# Fitting a nanobody to a helical surface of a Spo0A domain

This site posed a problem of mixed chemistry: small nonpolar patches on helices lay among acidic and basic side chains. A binder had to cover the nonpolar surface while offering polar groups partners in place of water. The target was a sporulation initiation factor Spo0A C-terminal domain-containing protein from an unclassified Ruminococcus, possibly just one domain of it.

Target sequence: MNMNEIIREVARRYNTTPEKVYAEMQIAIDAALMNKDPEIQKEWAKVPFSGERPAPEDVIIYLADKLNKLRNTVS

Starting nanobody: EVQLVESGGGQVETGGSLRLSCQASGSTSSLIAYAWFRQRPGKEREFVATIFPDDGRATYGSSVKGRFTISRDNAKSTVYLQMNSLKPEDTAVYYCYANQGRRSSWGQGTQVTVSS

Predicted starting complex, target first:
């Protein structure tokens, strides 16, 4: 299921629009970027993005890649 | 880009009321959402309320629901936060936020102090 499909399903479930769902996700990301914890800031520095700040897509791609690397890790 | 200026902060006794205002200027026609956040002493910035200017739909944080009301005046590019039944726990710097999709803007913050 891609990002657009997830957003549409959330919008349907909560009786809102995909645009508003995306905005709420960005609001949460923007608030989290203000966290002063050095460990949190170090993790944010690993998120690749273009433009001014991480978008919901950038965060989802980063998390998916991180999960894939955990699957491949021998421990 | 959008600039945000908060006003209306101050000192008030427990049970009192304050109304915060946030005036947006610049490229305001592309605004998707306004929000209020607050930062209590020693805490992370936390969600208070959001409003969509196109239809006035609002959502609230659980700690303020029923006591705070967000509203907007699109003609003035202004968002308000009416704060009733104030508690000492509401003491914080309150920040206005605006989302334009690819850009977001934060205000400078306004201090609200609720005394016992």
């Amino acid at each position: 299921m891609n990002m657009n499909e997830i957003i549409r399903e959330v919008a349907r479930r909560y009786n809102t629009t995909p645009e508003k769902v995306y905005a709420e996700m960005q609001i949460a990301i923007d608030a989290a970027l203000m966290n002063k914890d050095p460990e949190i800031q170090k993790e944010w520095a690993k998120v690749p993005f273009s433009g001014e700040r991480p978008a919901p897509e950038d965060v989802i791609i980063y998390l998916a890649d991180k999960l894939n690397k955990l699957r491949n890790t021998v421990s | 880009e959008v600039q945000l200026v908060e006003s209306g902060g101050g000192q008030v006794e427990t049970g009192g009321s304050l109304r915060l205002s946030c005036q947006a200027s610049g490229s305001t026609s592309s605004l998707i959402a306004y929000a209020w956040f607050r930062q209590r002493p020693g805490k992370e910035r936390e969600f208070v309320a959001t409003i969509f200017p196109d239809d006035g739909r609002a959502t609230y944080g659980s700690s303020v629901k029923g006591r705070f009301t967000i509203s907007r005046d699109n003609a003035k590019s202004t968002v308000y936060l009416q704060m009733n039944s104030l508690k000492p726990e509401d003491t914080a710097v309150y920040y206005c936020y605006a989302n334009q999709g690819r850009r977001s803007s934060w205000g400078q913050g306004t201090q609200v102090t609720v005394s016992s």

None of these binders was made or assayed, so all structures and binding effects are predictions. Numbering runs sequentially along each chain, without an antibody scheme. Mutations were always in the binder, and each variant was built from and compared with the reference, the best design up to that point.

## 1. L31I

L31, in CDR1, had no lasting contact with the target. Isoleucine was predicted to be harmless but offered no gain, so the reference stayed. It made no lasting contact either, which probably explains the indifference.

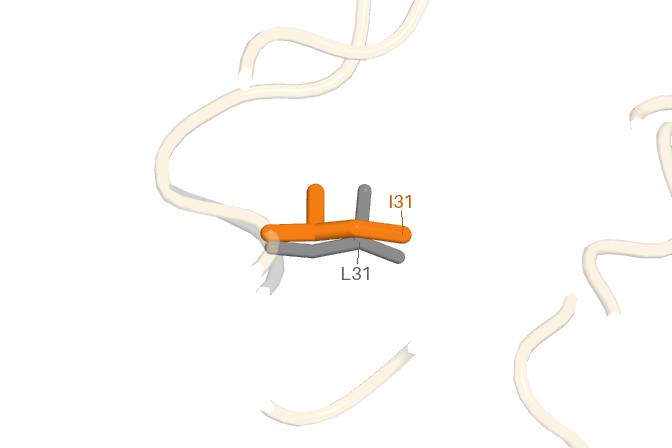
L31I, with no target residue near enough to draw; close-ups show old side chains in gray, new ones in orange and target residues in blue. Only one of the repeated predictions is pictured each time, with dashes for its possible hydrogen bonds; only those that persist from model to model count as bonds in the text.

## 2. Y97N

Y97, in CDR3, lay against target I27 and D30 and hydrogen-bonded to D30. Asparagine was predicted to weaken binding and was dropped. The binder could not be placed reliably, but this short amide probably could not span the space tyrosine had filled.

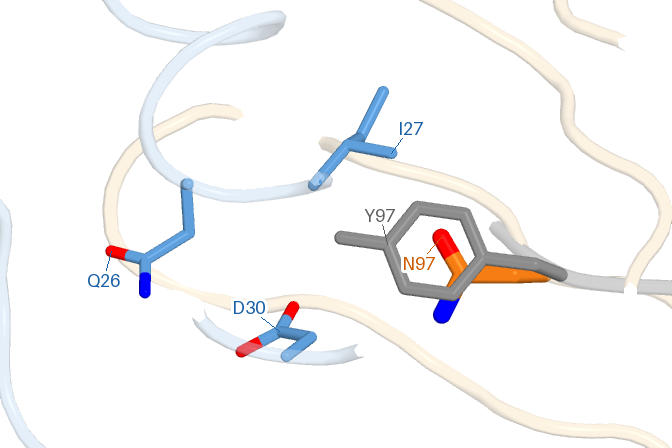
Y97N beside target Q26, I27 and D30.

## 3. F52D

F52, in CDR2, rested on target K20 and E24. Aspartate was predicted to be severely damaging, and phenylalanine stayed. No dependable arrangement emerged. Lysine and glutamate have hydrocarbon stems beneath their charged tips, and the ring may have been valuable for covering them.

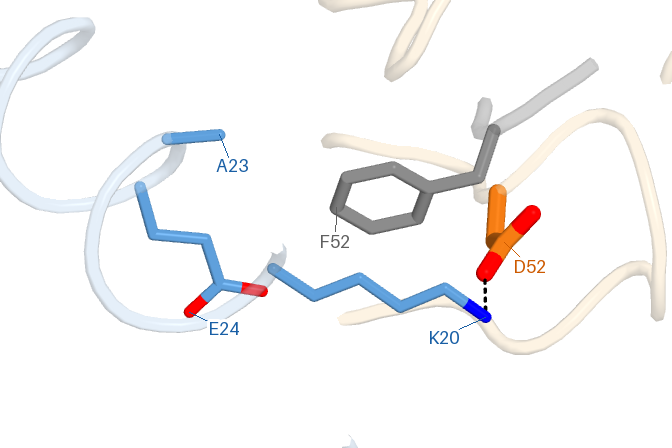
F52D beside target K20, A23 and E24.

## 4. N99K and R102W

In CDR3, N99 grazed target A23, Q26, I27 and R53, while the backbone of binder R102 hydrogen-bonded to target R53. Together, the mutations were expected to reduce affinity sharply, and neither was kept. The complex was too uncertain to read, leaving the lysine's charge, the tryptophan's bulk or both as possible causes.

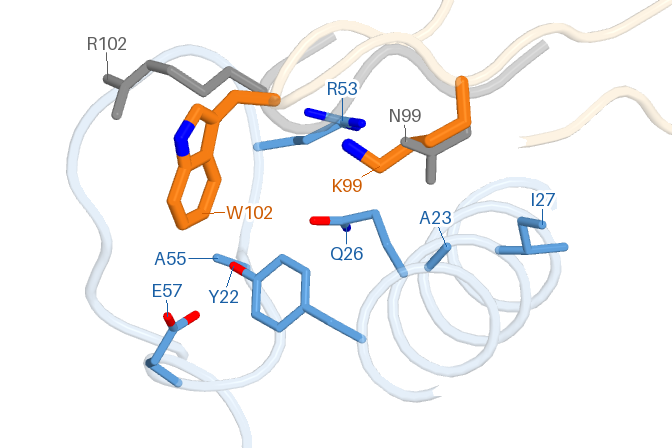
N99K and R102W with nearby target residues, including A23, Q26, I27 and R53.

## 5. Y97F

Phenylalanine removed only the hydroxyl of Y97, the residue that met target I27 and hydrogen-bonded to D30. The mutation was predicted to be harmful and was discarded. Although its contacts were unresolved, the result suggested that a ring alone was insufficient beside the target's aspartate.

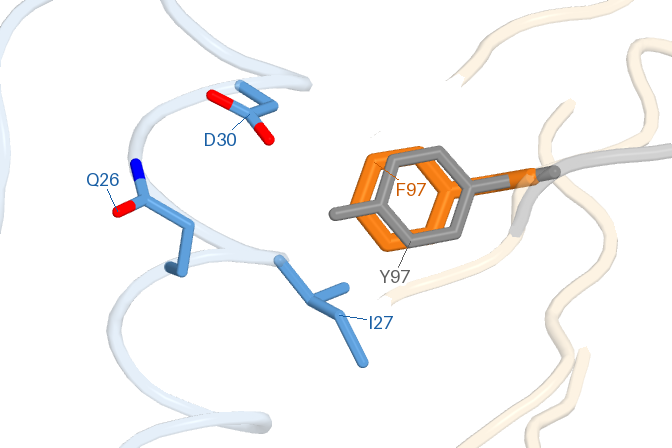
Y97F near target Q26, I27 and D30.

## 6. F52Q

Glutamine replaced the F52 ring that covered target K20 and E24. Binding was predicted to weaken greatly, so the reference held. No trustworthy placement was found. Because glutamine is neutral, the earlier loss with aspartate was unlikely to reflect charge alone.

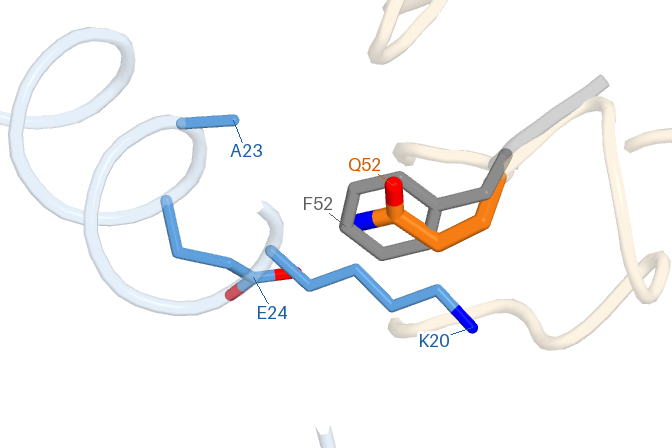
F52Q near target K20, A23 and E24.

## 7. R102S

Binder R102 held target R53 through a backbone hydrogen bond. Serine was expected to enhance affinity, and this variant became the reference. S102 made the same bond, so the contacts did not explain the gain. Removing a positive charge near the target's arginine may have helped.

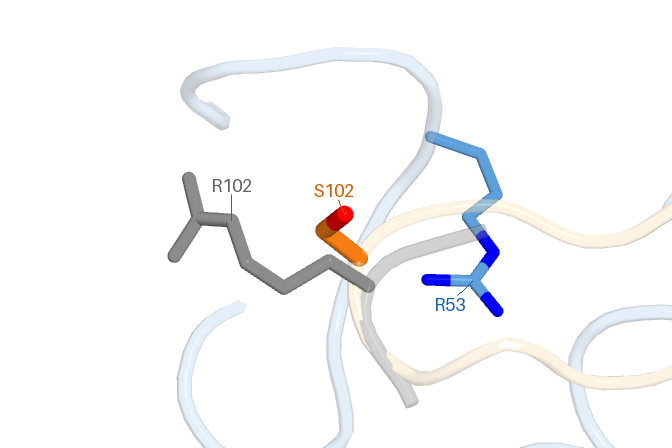
R102S beside target R53.

## 8. F52G

Glycine removed the side chain of F52, which in this reference touched target K20, A23 and E24. The change was predicted to be very harmful and was not retained. The binder's position was uncertain, but the loss again pointed to a need for the ring's broad nonpolar face.

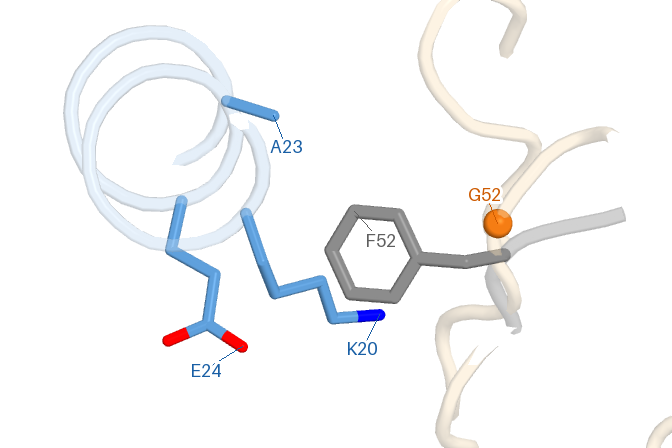
F52G with target K20, A23 and E24.

## 9. T50R and N99Y

T50, in CDR2, lightly touched target E24 and I27, and binder N99 skimmed target A23, Q26, I27 and R53. The pair was predicted to strengthen binding and joined S102 in the reference.

R50 lay along target E24 and I27 and formed a salt bridge with E24, while Y99 settled against target A23 and Q26. Binder R57 also gained a hydrogen bond to the backbone of target Y14. The larger side chains plausibly filled gaps, although their separate contributions were unknown.

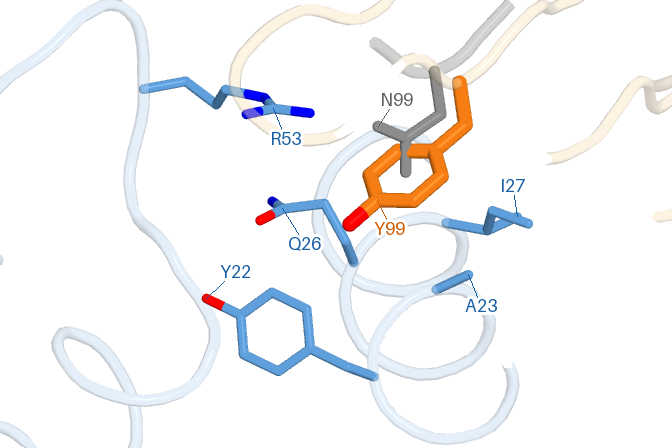
N99Y among target Y22, A23, Q26, I27 and R53.

## 10. I32L and Y99N

I32, in CDR1, just reached target E19 and A23, while Y99 covered target A23 and Q26. This variant was expected to reduce affinity and was set aside. L32 had no stable contact, and N99 made only glancing ones. Binder R57 lost its bond to target Y14, though binder E44 gained one to the backbone of target K36. Lost tyrosine packing was a plausible cause, but it was not isolated.

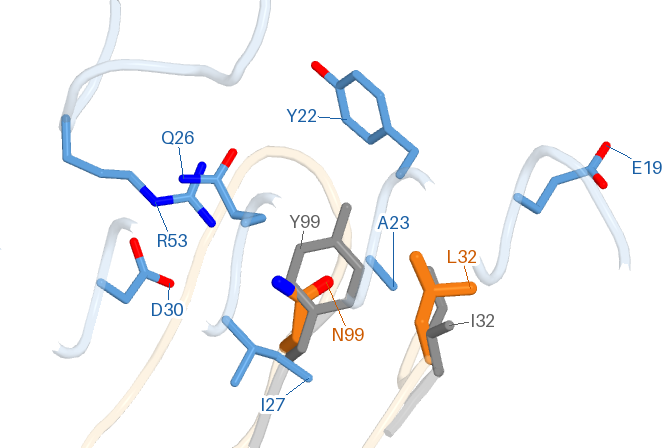
I32L and Y99N with target residues including E19, A23, Q26, D30 and R53.

## 11. R57I and R103Y

R57, in CDR2, hydrogen-bonded to the backbone of target Y14 and N15. R103, in CDR3, met target E52 through packing and a salt bridge. The mutations were predicted to be tolerated, with no gain to displace the reference. I57 lost contact, and Y103 kept only the packing. Those polar links may have been worth little, as is common where water competes for them.

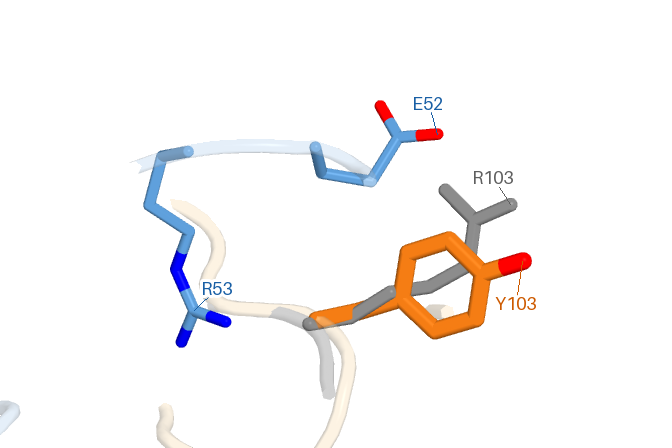
R103Y beside target E52 and R53.

## 12. F52D

With R50, Y99 and S102 now present, aspartate again replaced the ring lying on target K20 and E24. It was expected to reduce affinity greatly and was rejected. D52 formed a salt bridge with target K20, and binder Y99 added contact with target I27. Apparently, neither made up for the lost aromatic packing.

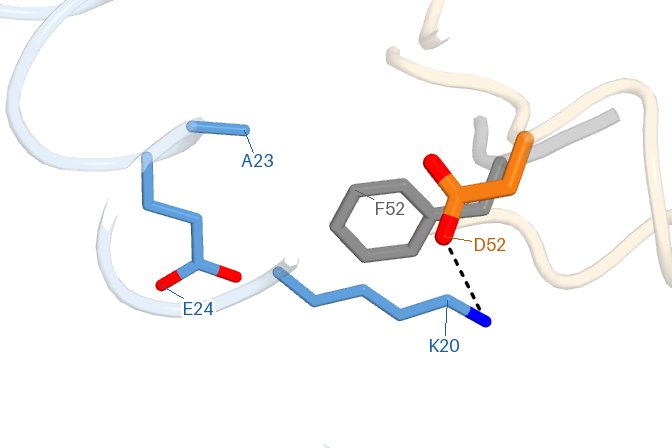
F52D with target K20, A23 and E24.

## 13. Y97V

Valine took the place of Y97, which touched target I27 and hydrogen-bonded to D30. The mutation was predicted to be damaging, so tyrosine remained. V97 made no lasting contact, probably because it was too short. Elsewhere, binder F37 exchanged target I27 for M34, binder I32 gained target K20 and A23, and binder R57 lost its bonds to the target backbone.

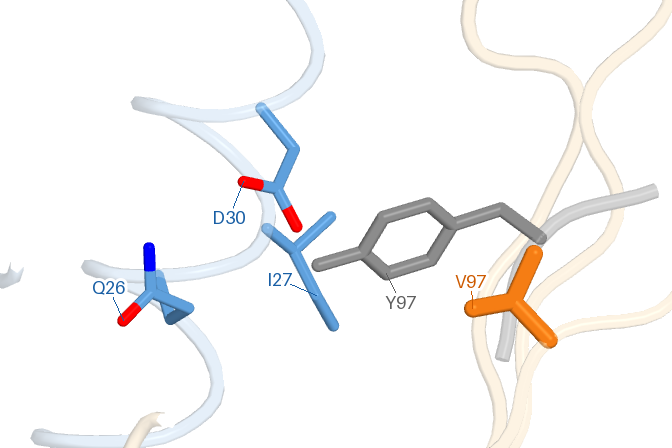
Y97V with target Q26, I27 and D30.

## 14. Y99K

Y99 sat against target A23 and Q26. Lysine was predicted to weaken binding severely and was not adopted. No reliable complex emerged. A flexible cation may have suited this patch poorly, particularly near target R53, which would also fit variant 4.

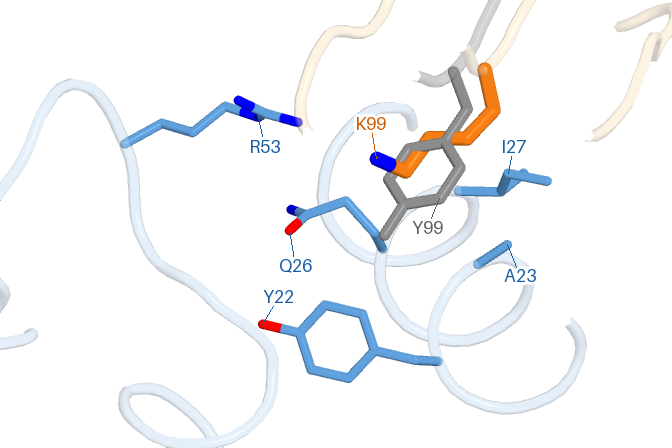
Y99K among target Y22, A23, Q26, I27 and R53.

## 15. S102T

S102 used its backbone to hydrogen-bond to target R53. Threonine was expected to leave affinity about unchanged, and serine stayed. The bond persisted, consistent with either small, neutral side chain serving here.

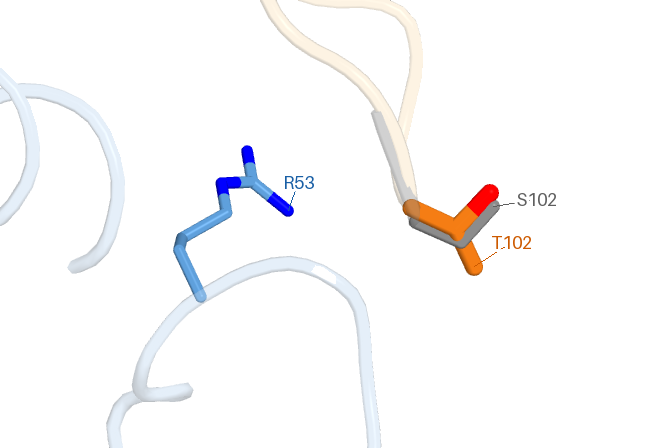
S102T beside target R53.

## 16. I32F and D55G

I32 brushed target E19 and A23, and D55, in CDR2, formed a salt bridge with target K20. The combination was predicted to be highly damaging and was abandoned. F32 pressed against target E19, K20 and A23, while G55 lost contact. The binder shifted, and its R57 released the target backbone. Crowding by the ring, the missing salt bridge or both could have been responsible.

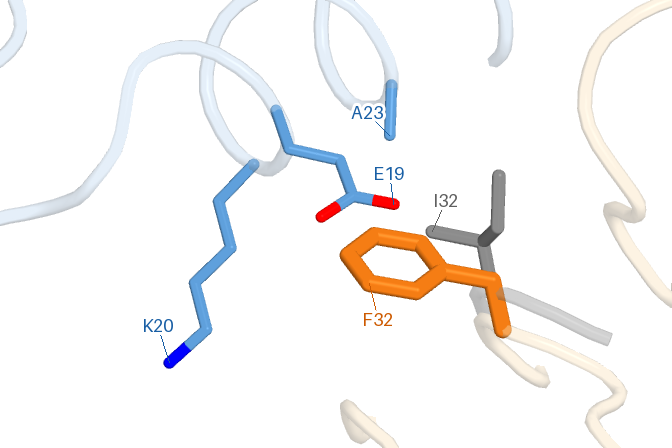
I32F near target E19, K20 and A23.

## 17. I32L and R57S

I32 made faint contact with target E19 and A23, and R57 bonded to the backbone of target Y14 and N15. The pair was predicted to be harmless, leaving the reference in place. L32 only grazed target E19, and S57 made no lasting contact. This suggested that R57 was dispensable and that Y99N had been the likelier liability in variant 10.

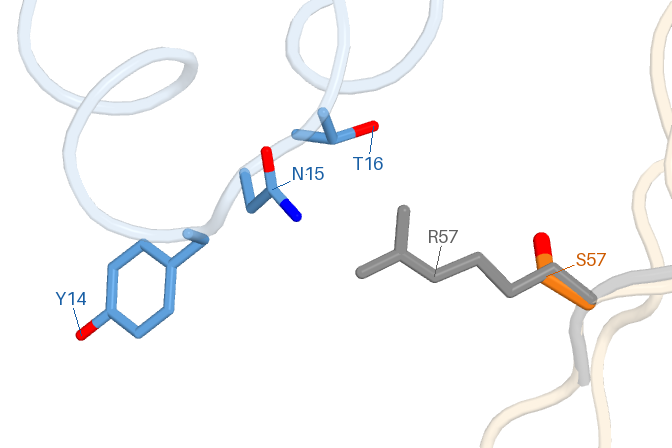
R57S near target Y14, N15 and T16.

## 18. R57Y and G101W

R57 reached the backbone of target Y14 and N15, while the backbone of G101, in CDR3, hydrogen-bonded to target R53. These mutations were predicted to be very harmful and were not kept. Y57 lost contact, whereas W101 preserved the bond and leaned on target Y22. Since other variants tolerated losing R57, loop strain from replacing glycine seemed possible, but the contacts did not establish a cause.

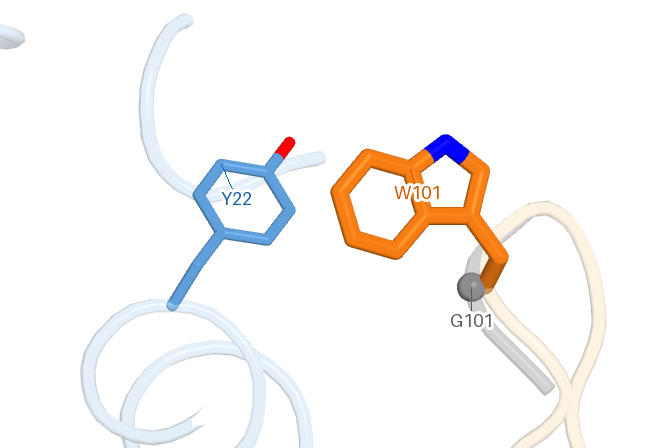
G101W beside target Y22.

## The resulting design

The best design was variant 9, carrying T50R, N99Y and R102S. Together, these mutations were predicted to strengthen binding greatly over the start, although confidence in the modelled interface was only moderate.

Final nanobody: EVQLVESGGGQVETGGSLRLSCQASGSTSSLIAYAWFRQRPGKEREFVARIFPDDGRATYGSSVKGRFTISRDNAKSTVYLQMNSLKPEDTAVYYCYAYQGSRSSWGQGTQVTVSS

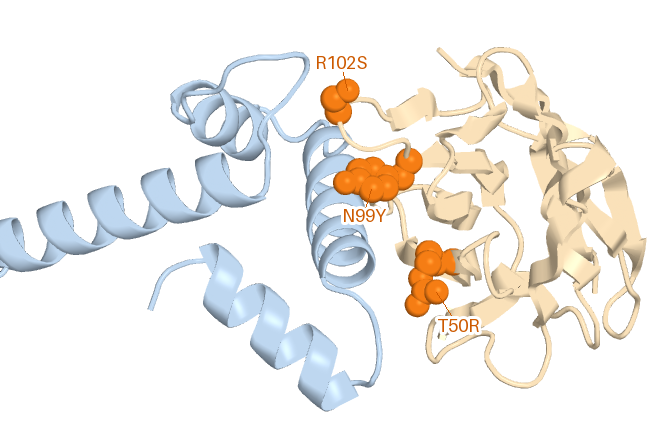
The final complex, with the target in pale blue, the binder in pale orange and the mutated side chains as orange spheres.

## What this target wants from a binder

The predictions favored aromatic side chains laid against the target's helical surface: F52 over target K20 and E24, Y97 over target I27 and D30, and Y99 over target A23 and Q26. At position 97, the hydroxyl appeared to matter too. Binder framework residues F37, R45 and W106 together covered target I27, D30, A31 and M34, but were never varied.

Complementary charges surrounded this core, with binder R50 facing target E24 and binder D54 and D55 facing target K20, though none was changed alone. Near target R53, the predictions favored backbone hydrogen bonds from binder positions 101 and 102, with a small neutral residue at 102. Binder positions 31, 57 and 103 appeared more permissive.

The predictions argued against replacing the binder's F52 or Y97, or placing lysine at 99. Bulky rings at 32 and 101 were suspect, but appeared only in paired mutations. Above all, they disfavored giving up aromatic packing at 52, even in exchange for a salt bridge.